# Reading a Nanobody Interface, One Substitution at a Time

The surface our binder covers is a patch on a Halobacterial output domain-containing protein. One helix offers small and greasy side chains, with an acidic residue toward one end and an arginine toward the other. Beside it lie a loop and a strand whose backbone is open to hydrogen bonds. The binder is a nanobody, a single antibody domain with three variable loops (CDRs) on a framework.

Every structure and every verdict here comes out of a computer, not a laboratory.

Target sequence: MATKRMGTSERIVRTVATEADSDPVELPPLYDAIDPDALDALVDRMSNGTVSFAYAGYEVTVRSDESIDLDERSMDGSASEVAVSGD

Starting binder sequence: EVQLQESGGGLVQAGGSLRLSCAASGSISSFDAAGWYRQAPGKQREVVAVITSKGGPIYVDSVKGRFTISRDNAKNTVYLQMNSLKPEDTAVYYCNVFDEDGGDKEEWGKGTLVTVSS

Predicted complex (target, then binder):
Amino acid sequence: MATKRMGTSERIVRTVATEADSDPVELPPLYDAIDPDALDALVDRMSNGTVSFAYAGYEVTVRSDESIDLDERSMDGSASEVAVSGD
Amino acid sequence: EVQLQESGGGLVQAGGSLRLSCAASGSISSFDAAGWYRQAPGKQREVVAVITSKGGPIYVDSVKGRFTISRDNAKNTVYLQMNSLKPEDTAVYYCNVFDEDGGDKEEWGKGTLVTVSS
Repeated sequence: MATKRMGTSERIVRTVATEADSDPVELPPLYDAIDPDALDALVDRMSNGTVSFAYAGYEVTVRSDESIDLDERSMDGSASEVAVSGD
Repeated sequence: EVQLQESGGGLVQAGGSLRLSCAASGSISSFDAAGWYRQAPGKQREVVAVITSKGGPIYVDSVKGRFTISRDNAKNTVYLQMNSLKPEDTAVYYCNVFDEDGGDKEEWGKGTLVTVSS
């Protein structure tokens, strides 16, 4: 019986995809940035504090209440990594 | 069933280092994850690091860059190397091993006290 995991890692990918106006399958694999199983296990056990990492052009911060904050890493917003136009 | 015992705690001055060990009474290779936690007086136990059989390690931001979790399945031991210790790191440190997909299998140690003086 396969067990589905609706963990923090899946929520991060969905949140980034929404913010980037992109299909989740077009994002880089999360495991290139952080081990998703270890991340889910750590966040499930956090009582306070945060964990932060870079993913898909964002600084991702996960809080102990499982809220996800994204901060776009481009300092200018229009430099060489401009997400372009926002279509 | 596996029983865990932490060791390596003690009194250390700020800026110092300690290495904690968490020895298991049996094989830990059947568990796919391990973690270190700490509990300061009057506070909730909080995770500091997790490592999995497939990857990791992962750290909370407050210890990242200072603490290193590792495990040695041949010795059935989980380690926490703590560097650049600060007085706010003072706590009883606990280890556990667990299965991510099992959910119910979790074994805890009894804790080892770390005191960091300024």

Residues are numbered sequentially along each chain. On the target, the helix supplies Asp37, Ala38, Leu39, Ala41, Leu42 and Arg45, the loops Ile34, Asp35 and Met46 to Asn48, and the strand Thr50 to Phe53. On the binder, CDR2 residues Val50, Thr52 and Ile58 pack against the helix, and Ile58 also reaches Ile34. Framework Asp61 and Lys64 hydrogen-bond to the strand, while CDR3's Phe98 and Glu106 meet Arg45.

## Asn96Ser with Phe98Tyr

Problem: Both residues sit in the binder's CDR3. Asn96 has no steady target contact; Phe98 packs on the target's Ala41 and Arg45. Does this pair of substitutions make the binder stickier?

Solution: No, it is predicted to be far less sticky, and the parent sequence stays. The model finds no dependable placement, so new contacts can't be read. Tyrosine adds a polar hydroxyl to a greasy ring, which may suit this spot poorly, but the pair doesn't say which substitution matters.

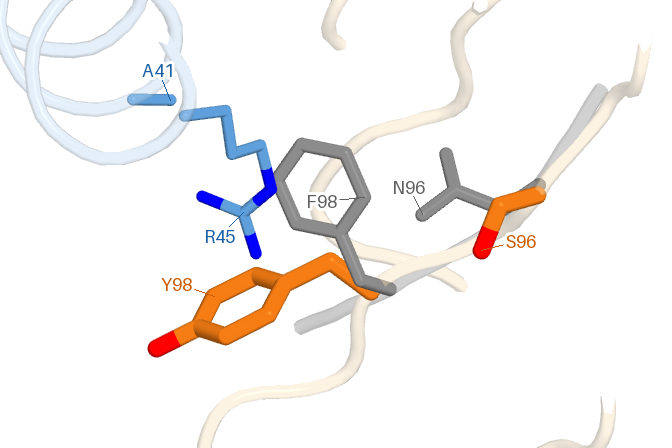
Phe98Tyr and Asn96Ser, old side chains gray and new ones orange, laid onto the earlier design's pose near target Ala41 and Arg45 in blue. Dashes in these pictures mark polar contacts in a single prediction; only those that persist from model to model count as bonds in the text.

## Glu100Asp

Problem: Glu100, in CDR3, lies close to the target's Asp37, negative facing negative. Aspartate keeps the charge on a shorter side chain. Would ordering this substitution give us a better binder than the parent sequence?

Solution: No, an equivalent one is expected, so the parent stays. Asp100 has no steady target contact. Perhaps the shorter acid eases the repulsion, but any relief is too small to show.

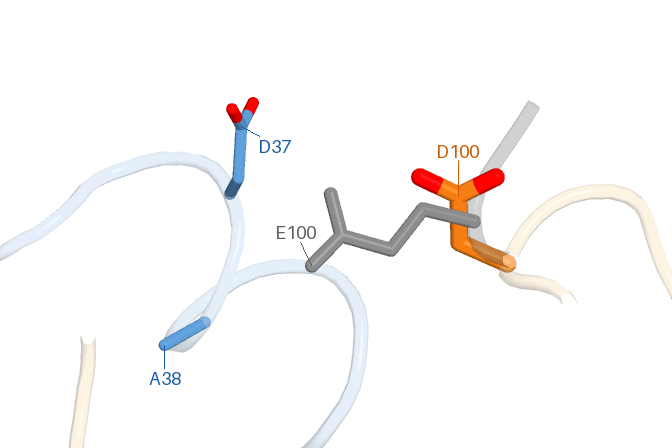
Glu100Asp near target Asp37 and Ala38.

## Lys54Arg with Glu100Ser

Problem: Lys54, in CDR2, only grazes the target's Asp35 and Asp37, and Glu100 is still the acid near Asp37. Here the first becomes arginine and the second a neutral serine. How does the candidate bind compared with the parent sequence?

Solution: Just about as the parent does, by prediction, and the parent is kept. Arg54 forms a salt bridge with Asp37, as opposite charges can, while Ser100 lightly touches Ala41. The new salt bridge brings no visible gain.

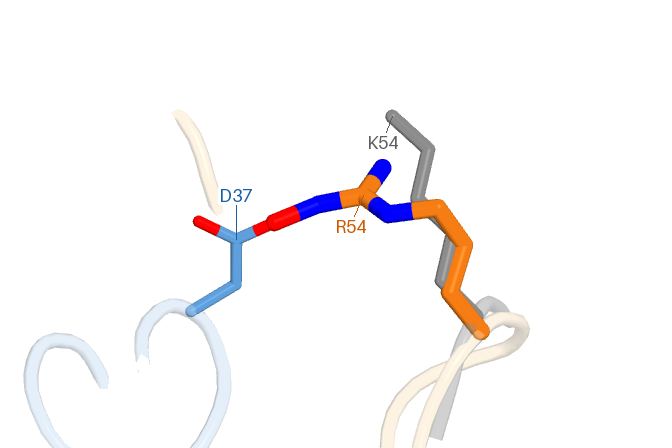
Lys54Arg near target Asp37.

## Ala33Phe with Glu100Pro

Problem: Ala33, in CDR1, has no steady target contact, and Glu100 faces Asp37 as before. Phenylalanine replaces the first, proline the second. Keep or toss, binding-wise?

Solution: Keep; predicted binding improves, and both substitutions enter the parent sequence. Phe33 packs on Asp37 and Ala41, while Pro100 has no steady contact. Ile58 also gains packing on Val51, and Gly56 loses its backbone hydrogen bond to Asp35. The larger greasy surface of Phe33 and the removal of a like charge could each help; the pair can't separate them.

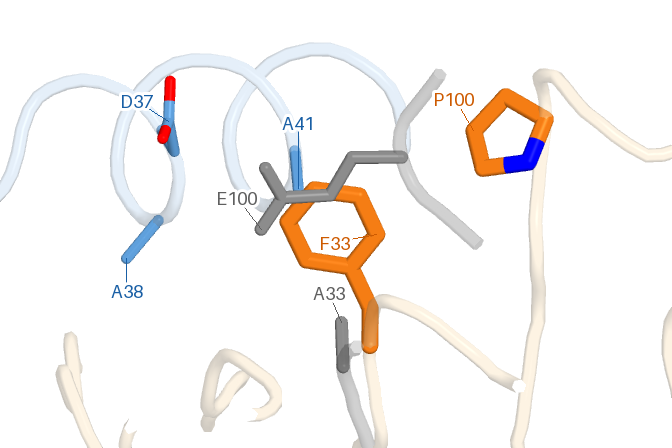
Ala33Phe and Glu100Pro near target Asp37, Ala38 and Ala41.

## Val50Ile with Thr52Phe

Problem: Two CDR2 residues face the helix: Val50 packs on Leu42, and Thr52 on Ala38. Both are exchanged for bulkier, greasier side chains. Does that make the binder stickier to the target?

Solution: No, less sticky, the model predicts, so the parent stays. Ile50 packs on Ala41 as well as Leu42, Phe52 moves its packing from Ala38 to Asp37, and Gly56 regains its backbone hydrogen bond to Asp35. A greasy ring against a charged aspartate may be a poor exchange, though the two substitutions aren't separated.

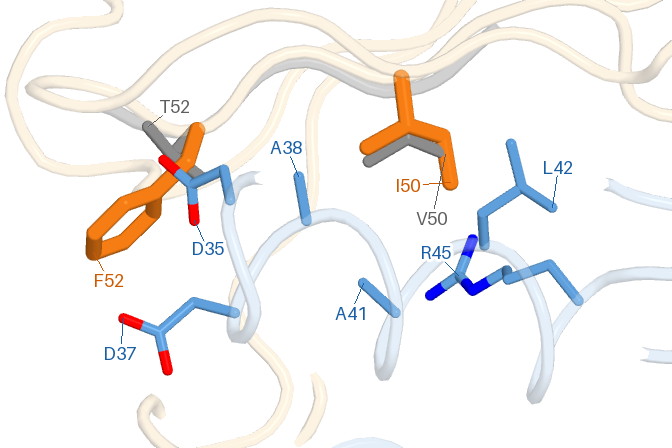
Val50Ile and Thr52Phe near target Asp35, Asp37, Ala38, Ala41, Leu42 and Arg45.

## Asp99Asn

Problem: Asp99, in CDR3, has no steady target contact. Asparagine is nearly the same size but uncharged. Would this give us a better binder than the parent sequence?

Solution: No, an equivalent binder is predicted, and the parent is unchanged. Asn99 has no steady contact either, which fits a position where losing the charge costs little.

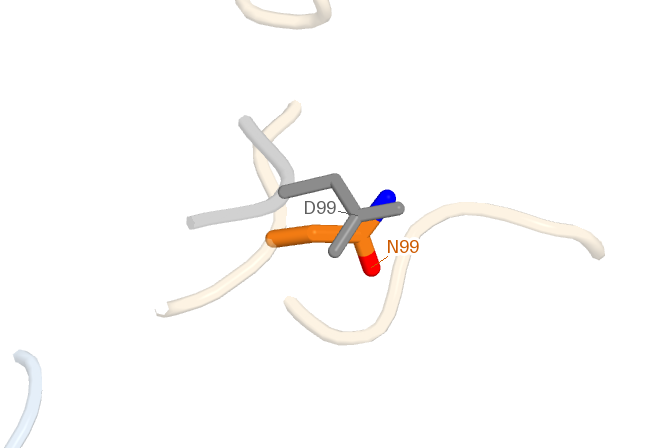
Asp99Asn, with no target residue close enough to be drawn.

## Thr52Tyr

Problem: Thr52 in CDR2 packs on the target's Ala38. Now a tyrosine takes its place, alone. How does this candidate bind, set against the parent sequence?

Solution: Far more weakly, according to the prediction, and the parent stays. No reliable pose emerges, so there are no new contacts to interpret. A likely reason is size: the small threonine may occupy a space that a large ring overfills.

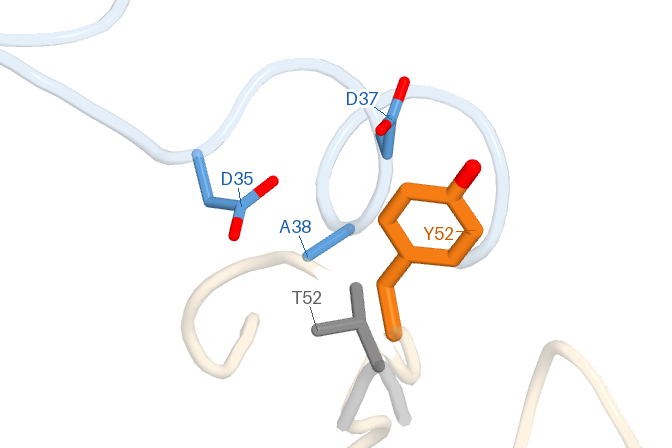
Thr52Tyr laid onto the earlier design's pose, near target Asp35, Asp37 and Ala38.

## Val50Thr, Thr52Ile and Phe98Tyr

Problem: Three helix-facing residues change together. Val50 packs on Leu42, Thr52 on Ala38, and Phe98 on Ala41 and Arg45. Keep or toss?

Solution: Toss; binding is predicted to worsen greatly, and the parent remains. The model can't place the candidate with any assurance. Two of the three substitutions add a hydroxyl where the parent is purely greasy, a plausible cost, but no single one can be blamed.

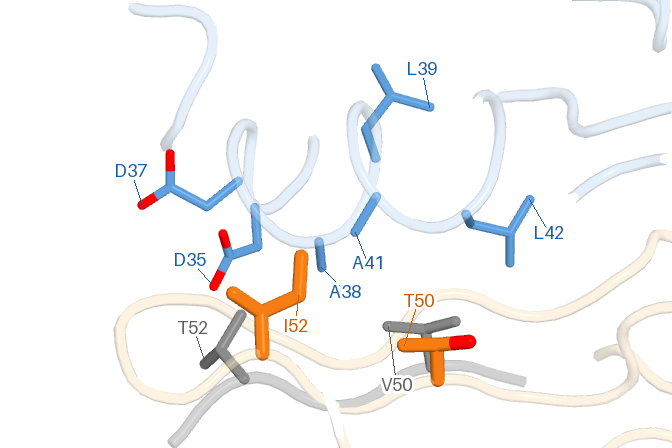
Thr52Ile and Val50Thr laid onto the earlier design's pose, near target Asp35, Asp37, Ala38, Leu39, Ala41 and Leu42.

## Gly56Arg with Tyr59Lys

Problem: These CDR2 residues are peripheral. Gly56 brushes Asp35 and Ala38, and Tyr59 brushes Leu42 and Val51. Both become long, positively charged side chains. Does the target hold this binder more tightly?

Solution: No, much less so in the prediction, and the parent stays. The predicted complex is too uncertain to yield contacts. Bringing charge near Leu42 and Val51 may be unfavorable, and so may bulk in place of glycine; the pair leaves both open.

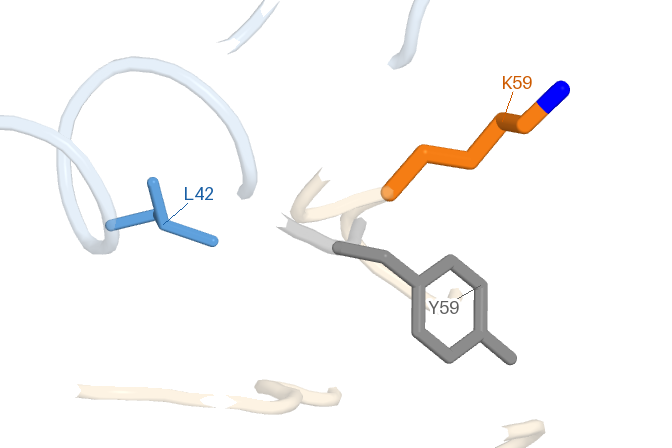
Tyr59Lys laid onto the earlier design's pose, near target Leu42.

## Val50Thr with Ile58Val

Problem: Val50 packs on Leu42. Ile58, also in CDR2, packs on Ile34, Ala38, Leu39, Leu42 and Val51. Would this trimmed, slightly more polar pair be a better binder to order?

Solution: No, an equivalent one is expected, so neither substitution is carried forward. Thr50 keeps Leu42 and adds a side-chain hydrogen bond to Ala38's backbone. Val58 keeps all its packing except Val51, and Val60 lets go of Met46. The small gains and losses may simply offset.

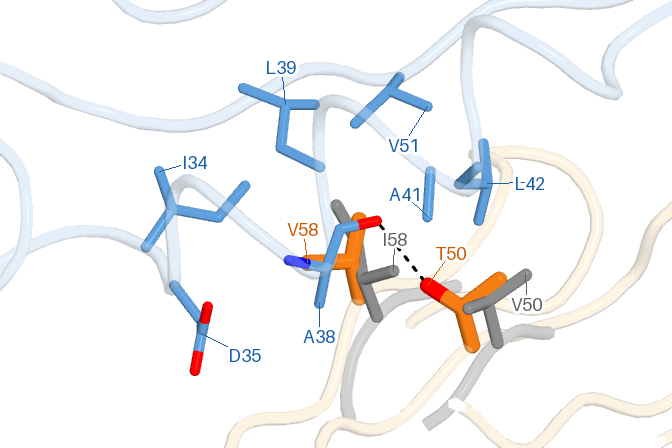
Ile58Val and Val50Thr near target Ile34, Asp35, Ala38, Leu39, Ala41, Leu42 and Val51.

## Glu106Trp

Problem: Glu106, in CDR3, forms a salt bridge with the target's Arg45. Tryptophan is large, aromatic and uncharged. How does this candidate bind compared with the parent sequence?

Solution: It is predicted to bind far more weakly, and the parent stays. The modelled pose can't be trusted, so Trp106 has no contacts to report. Tryptophan can't supply the negative charge that pairs with Arg45, a probable part of the cost.

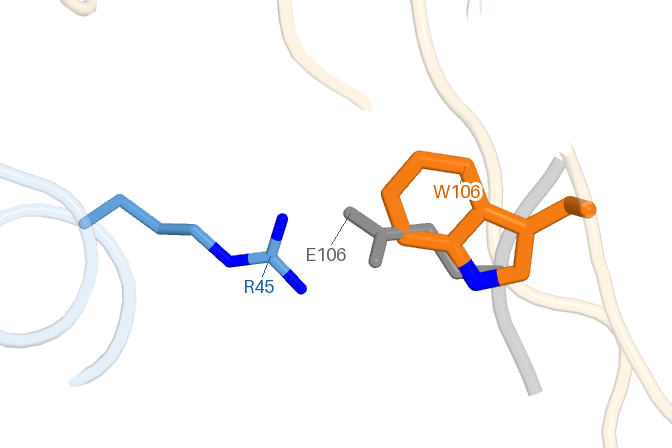
Glu106Trp laid onto the earlier design's pose, near target Arg45.

## Val50Leu, Ile58Arg and Glu106Tyr

Problem: Val50 packs on Leu42, Ile58 lies in its greasy pocket from Ile34 to Val51, and Glu106 pairs with Arg45. All three change at once. Keep or toss?

Solution: Toss; the forecast is a severe loss of binding, and the parent holds. Again no pose is firm enough to read. Arg58 would put a charge among greasy residues, and Tyr106 gives up a charge facing Arg45. Either could hurt; their shares are unknown.

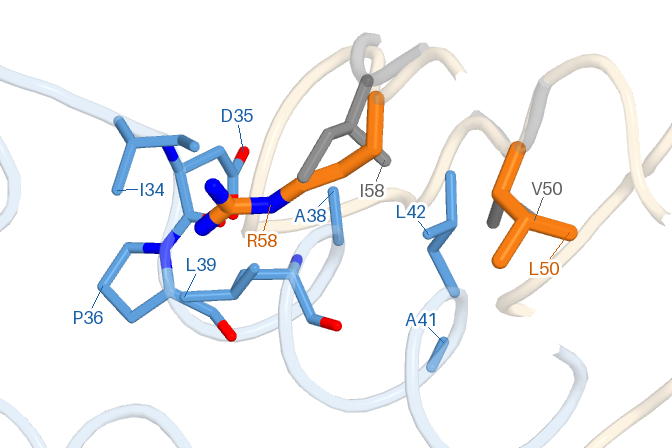
Ile58Arg and Val50Leu laid onto the earlier design's pose, near target Ile34, Asp35, Pro36, Ala38, Leu39, Ala41 and Leu42.

## Phe33Tyr with Tyr59Trp

Problem: Phe33, in CDR1, packs on Asp37 and Ala41; Tyr59 grazes Leu42 and Val51. One ring gains a hydroxyl, the other is exchanged for a larger one. Is the result a stickier binder?

Solution: No, a far less sticky one is predicted, and the parent stays. The model commits to no clear arrangement. Extra bulk at position 59 may be unwelcome, but the pair doesn't isolate it.

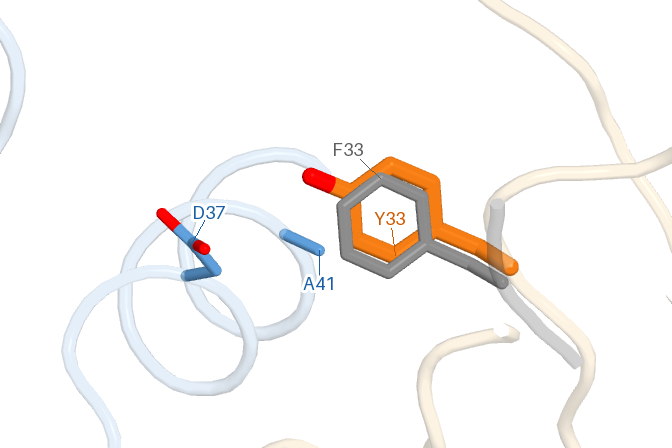
Phe33Tyr laid onto the earlier design's pose, near target Asp37 and Ala41.

## Ser29Leu, Pro57Ala and Pro100Ser

Problem: Here are three residues, one in each CDR, and none has a steady contact with the target. Would changing them all yield a better binder than the parent sequence?

Solution: Yes, a better binder is predicted, and all three substitutions join the parent. Yet Leu29, Ala57 and Ser100 make no steady contacts either. The contacts don't explain the gain, and nothing shows which substitution earns it.

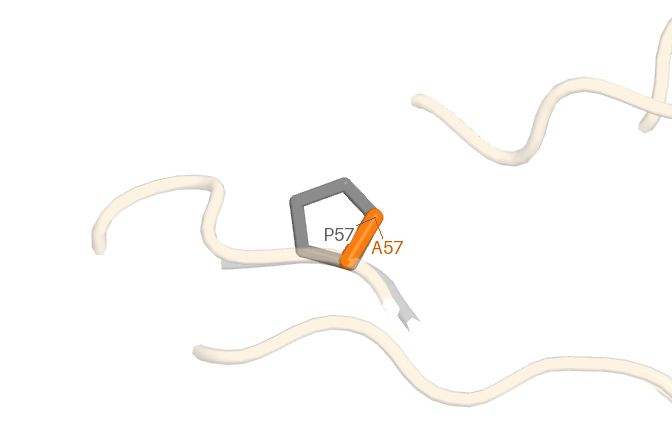
Pro57Ala, with no target residue close enough to be drawn.

## Thr52Trp

Problem: Thr52 still packs on Ala38. This time the replacement is tryptophan, the largest side chain of all. How does the candidate compare with the parent sequence?

Solution: It binds far more weakly in the prediction, and the parent stays. No pose stands out as believable. As with tyrosine here, excess size is the likely trouble.

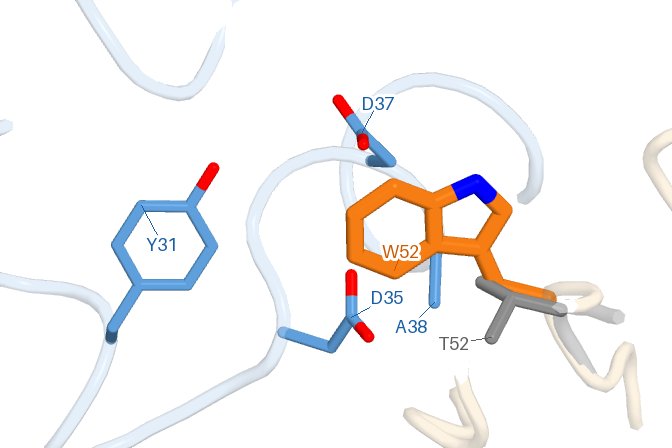
Thr52Trp laid onto the earlier design's pose, near target Tyr31, Asp35, Asp37 and Ala38.

## Gly56His with Ile58Ser

Problem: Gly56 brushes Asp35 and Ala38, while Ile58 packs on Ile34, Ala38, Leu39, Leu42 and Val51. Histidine and serine replace them. Keep or toss, binding-wise?

Solution: Toss; predicted binding is far worse, and the parent remains. The binder shifts on the target: His56 packs on Ala33, and Ser58's side chain hydrogen-bonds to Ser52's backbone. Small, polar serine can't replace isoleucine's greasy surface, which may contribute, though His56 changes too.

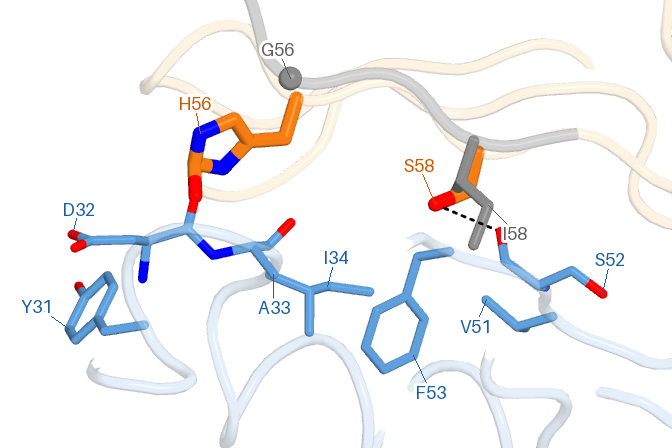
Ile58Ser and Gly56His, with the old binder laid onto the new pose, near target Tyr31, Asp32, Ala33, Ile34, Val51, Ser52 and Phe53.

## Ile58Val

Problem: Ile58 has the same five packing partners, and valine, slightly smaller but just as greasy, now replaces it alone. Does this make the binder stickier?

Solution: Yes, stickier by prediction, and Val58 enters the parent sequence. It keeps Ile34, Ala38, Leu39 and Leu42 but gives up Val51. Valine preserves the greasy character, but the contact list doesn't account for an actual gain.

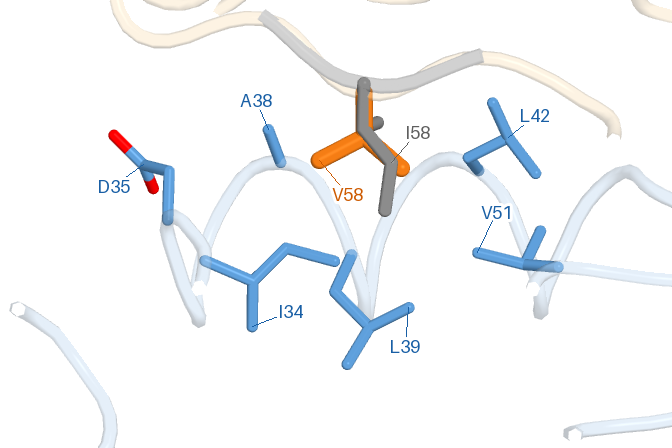
Ile58Val near target Ile34, Asp35, Ala38, Leu39, Leu42 and Val51.

## Phe98Leu

Problem: Phe98 packs on Ala41 and Arg45. Leucine stays greasy but loses the ring. Would this be a better binder to order than the parent sequence?

Solution: No, an equivalent one is predicted, so the parent stays. Leu98 keeps only Arg45. Around that arginine, Tyr37's hydrogen bond and Glu106's salt bridge vanish, while Asp99's backbone hydrogen bond and Asp104's salt bridge appear. One acid replacing another may be why the balance holds.

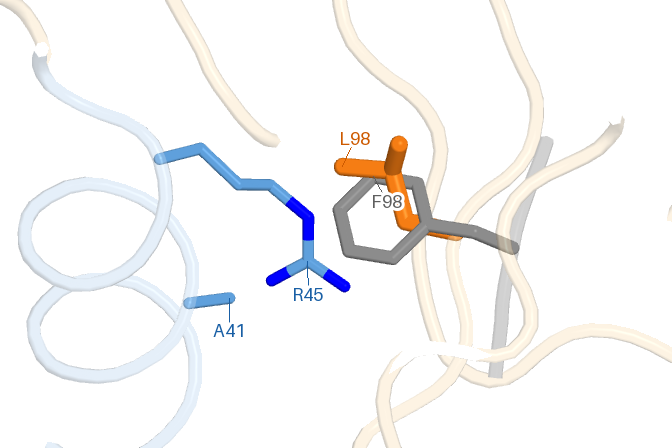
Phe98Leu near target Ala41 and Arg45.

## Phe33Asn with Tyr59Phe

Problem: Phe33 packs on Asp37 and Ala41, and Tyr59 grazes Leu42 and Val51. The first becomes small and polar; the second merely sheds its hydroxyl. How does this candidate bind beside the parent sequence?

Solution: About as well, the model expects, and the parent is kept. Asn33 just touches Ala41, Phe59 grazes the same two residues as before, and Thr52 picks up packing on Asp37. That added packing may offset some of what Phe33 gave up.

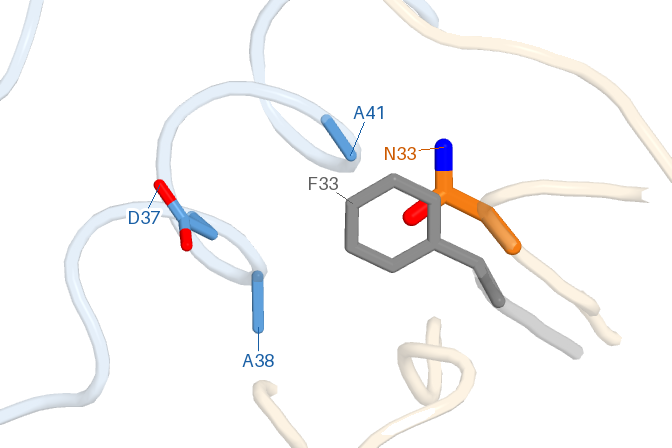
Phe33Asn near target Asp37, Ala38 and Ala41.

## The final design and what this target wants

The best design overall is the parent sequence as it stands after Ile58Val. It carries Ser29Leu, Ala33Phe, Pro57Ala, Ile58Val and Glu100Ser relative to the start, and is predicted to bind far better.

Final binder sequence: EVQLQESGGGLVQAGGSLRLSCAASGSILSFDFAGWYRQAPGKQREVVAVITSKGGAVYVDSVKGRFTISRDNAKNTVYLQMNSLKPEDTAVYYCNVFDSDGGDKEEWGKGTLVTVSS

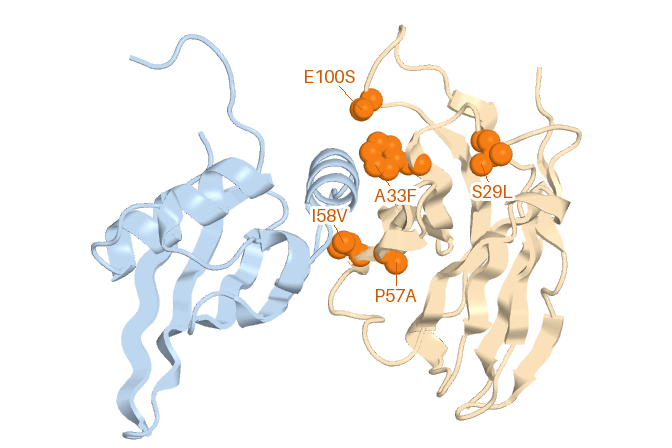
The whole final complex, target pale blue and binder pale orange, with side chains that differ from the start as orange spheres.

What do the predictions favor? In CDR2, a compact greasy residue at 58: valine does best, and candidates with arginine or serine there fare badly, though always alongside other changes. Position 52 favors small threonine; tyrosine and tryptophan each fail alone. Valine serves well at 50, and no replacement there comes out ahead.

Facing Arg45, the predictions favor an acid at 106 and warn against tryptophan. Position 98 wants a greasy side chain: leucine matches phenylalanine, while both candidates with tyrosine do poorly in company. Phenylalanine at 33 arrives with a gain, but the asparagine pair holds level, so its own worth is uncertain. Near Asp37, an acid at 100 seems unnecessary. Bulk or charge at 56 and 59 looks risky, though only pairs test it.

Asp61 and Lys64 hydrogen-bond to the strand throughout the starting and final designs. No candidate changes them, so keeping them is prudent rather than proven.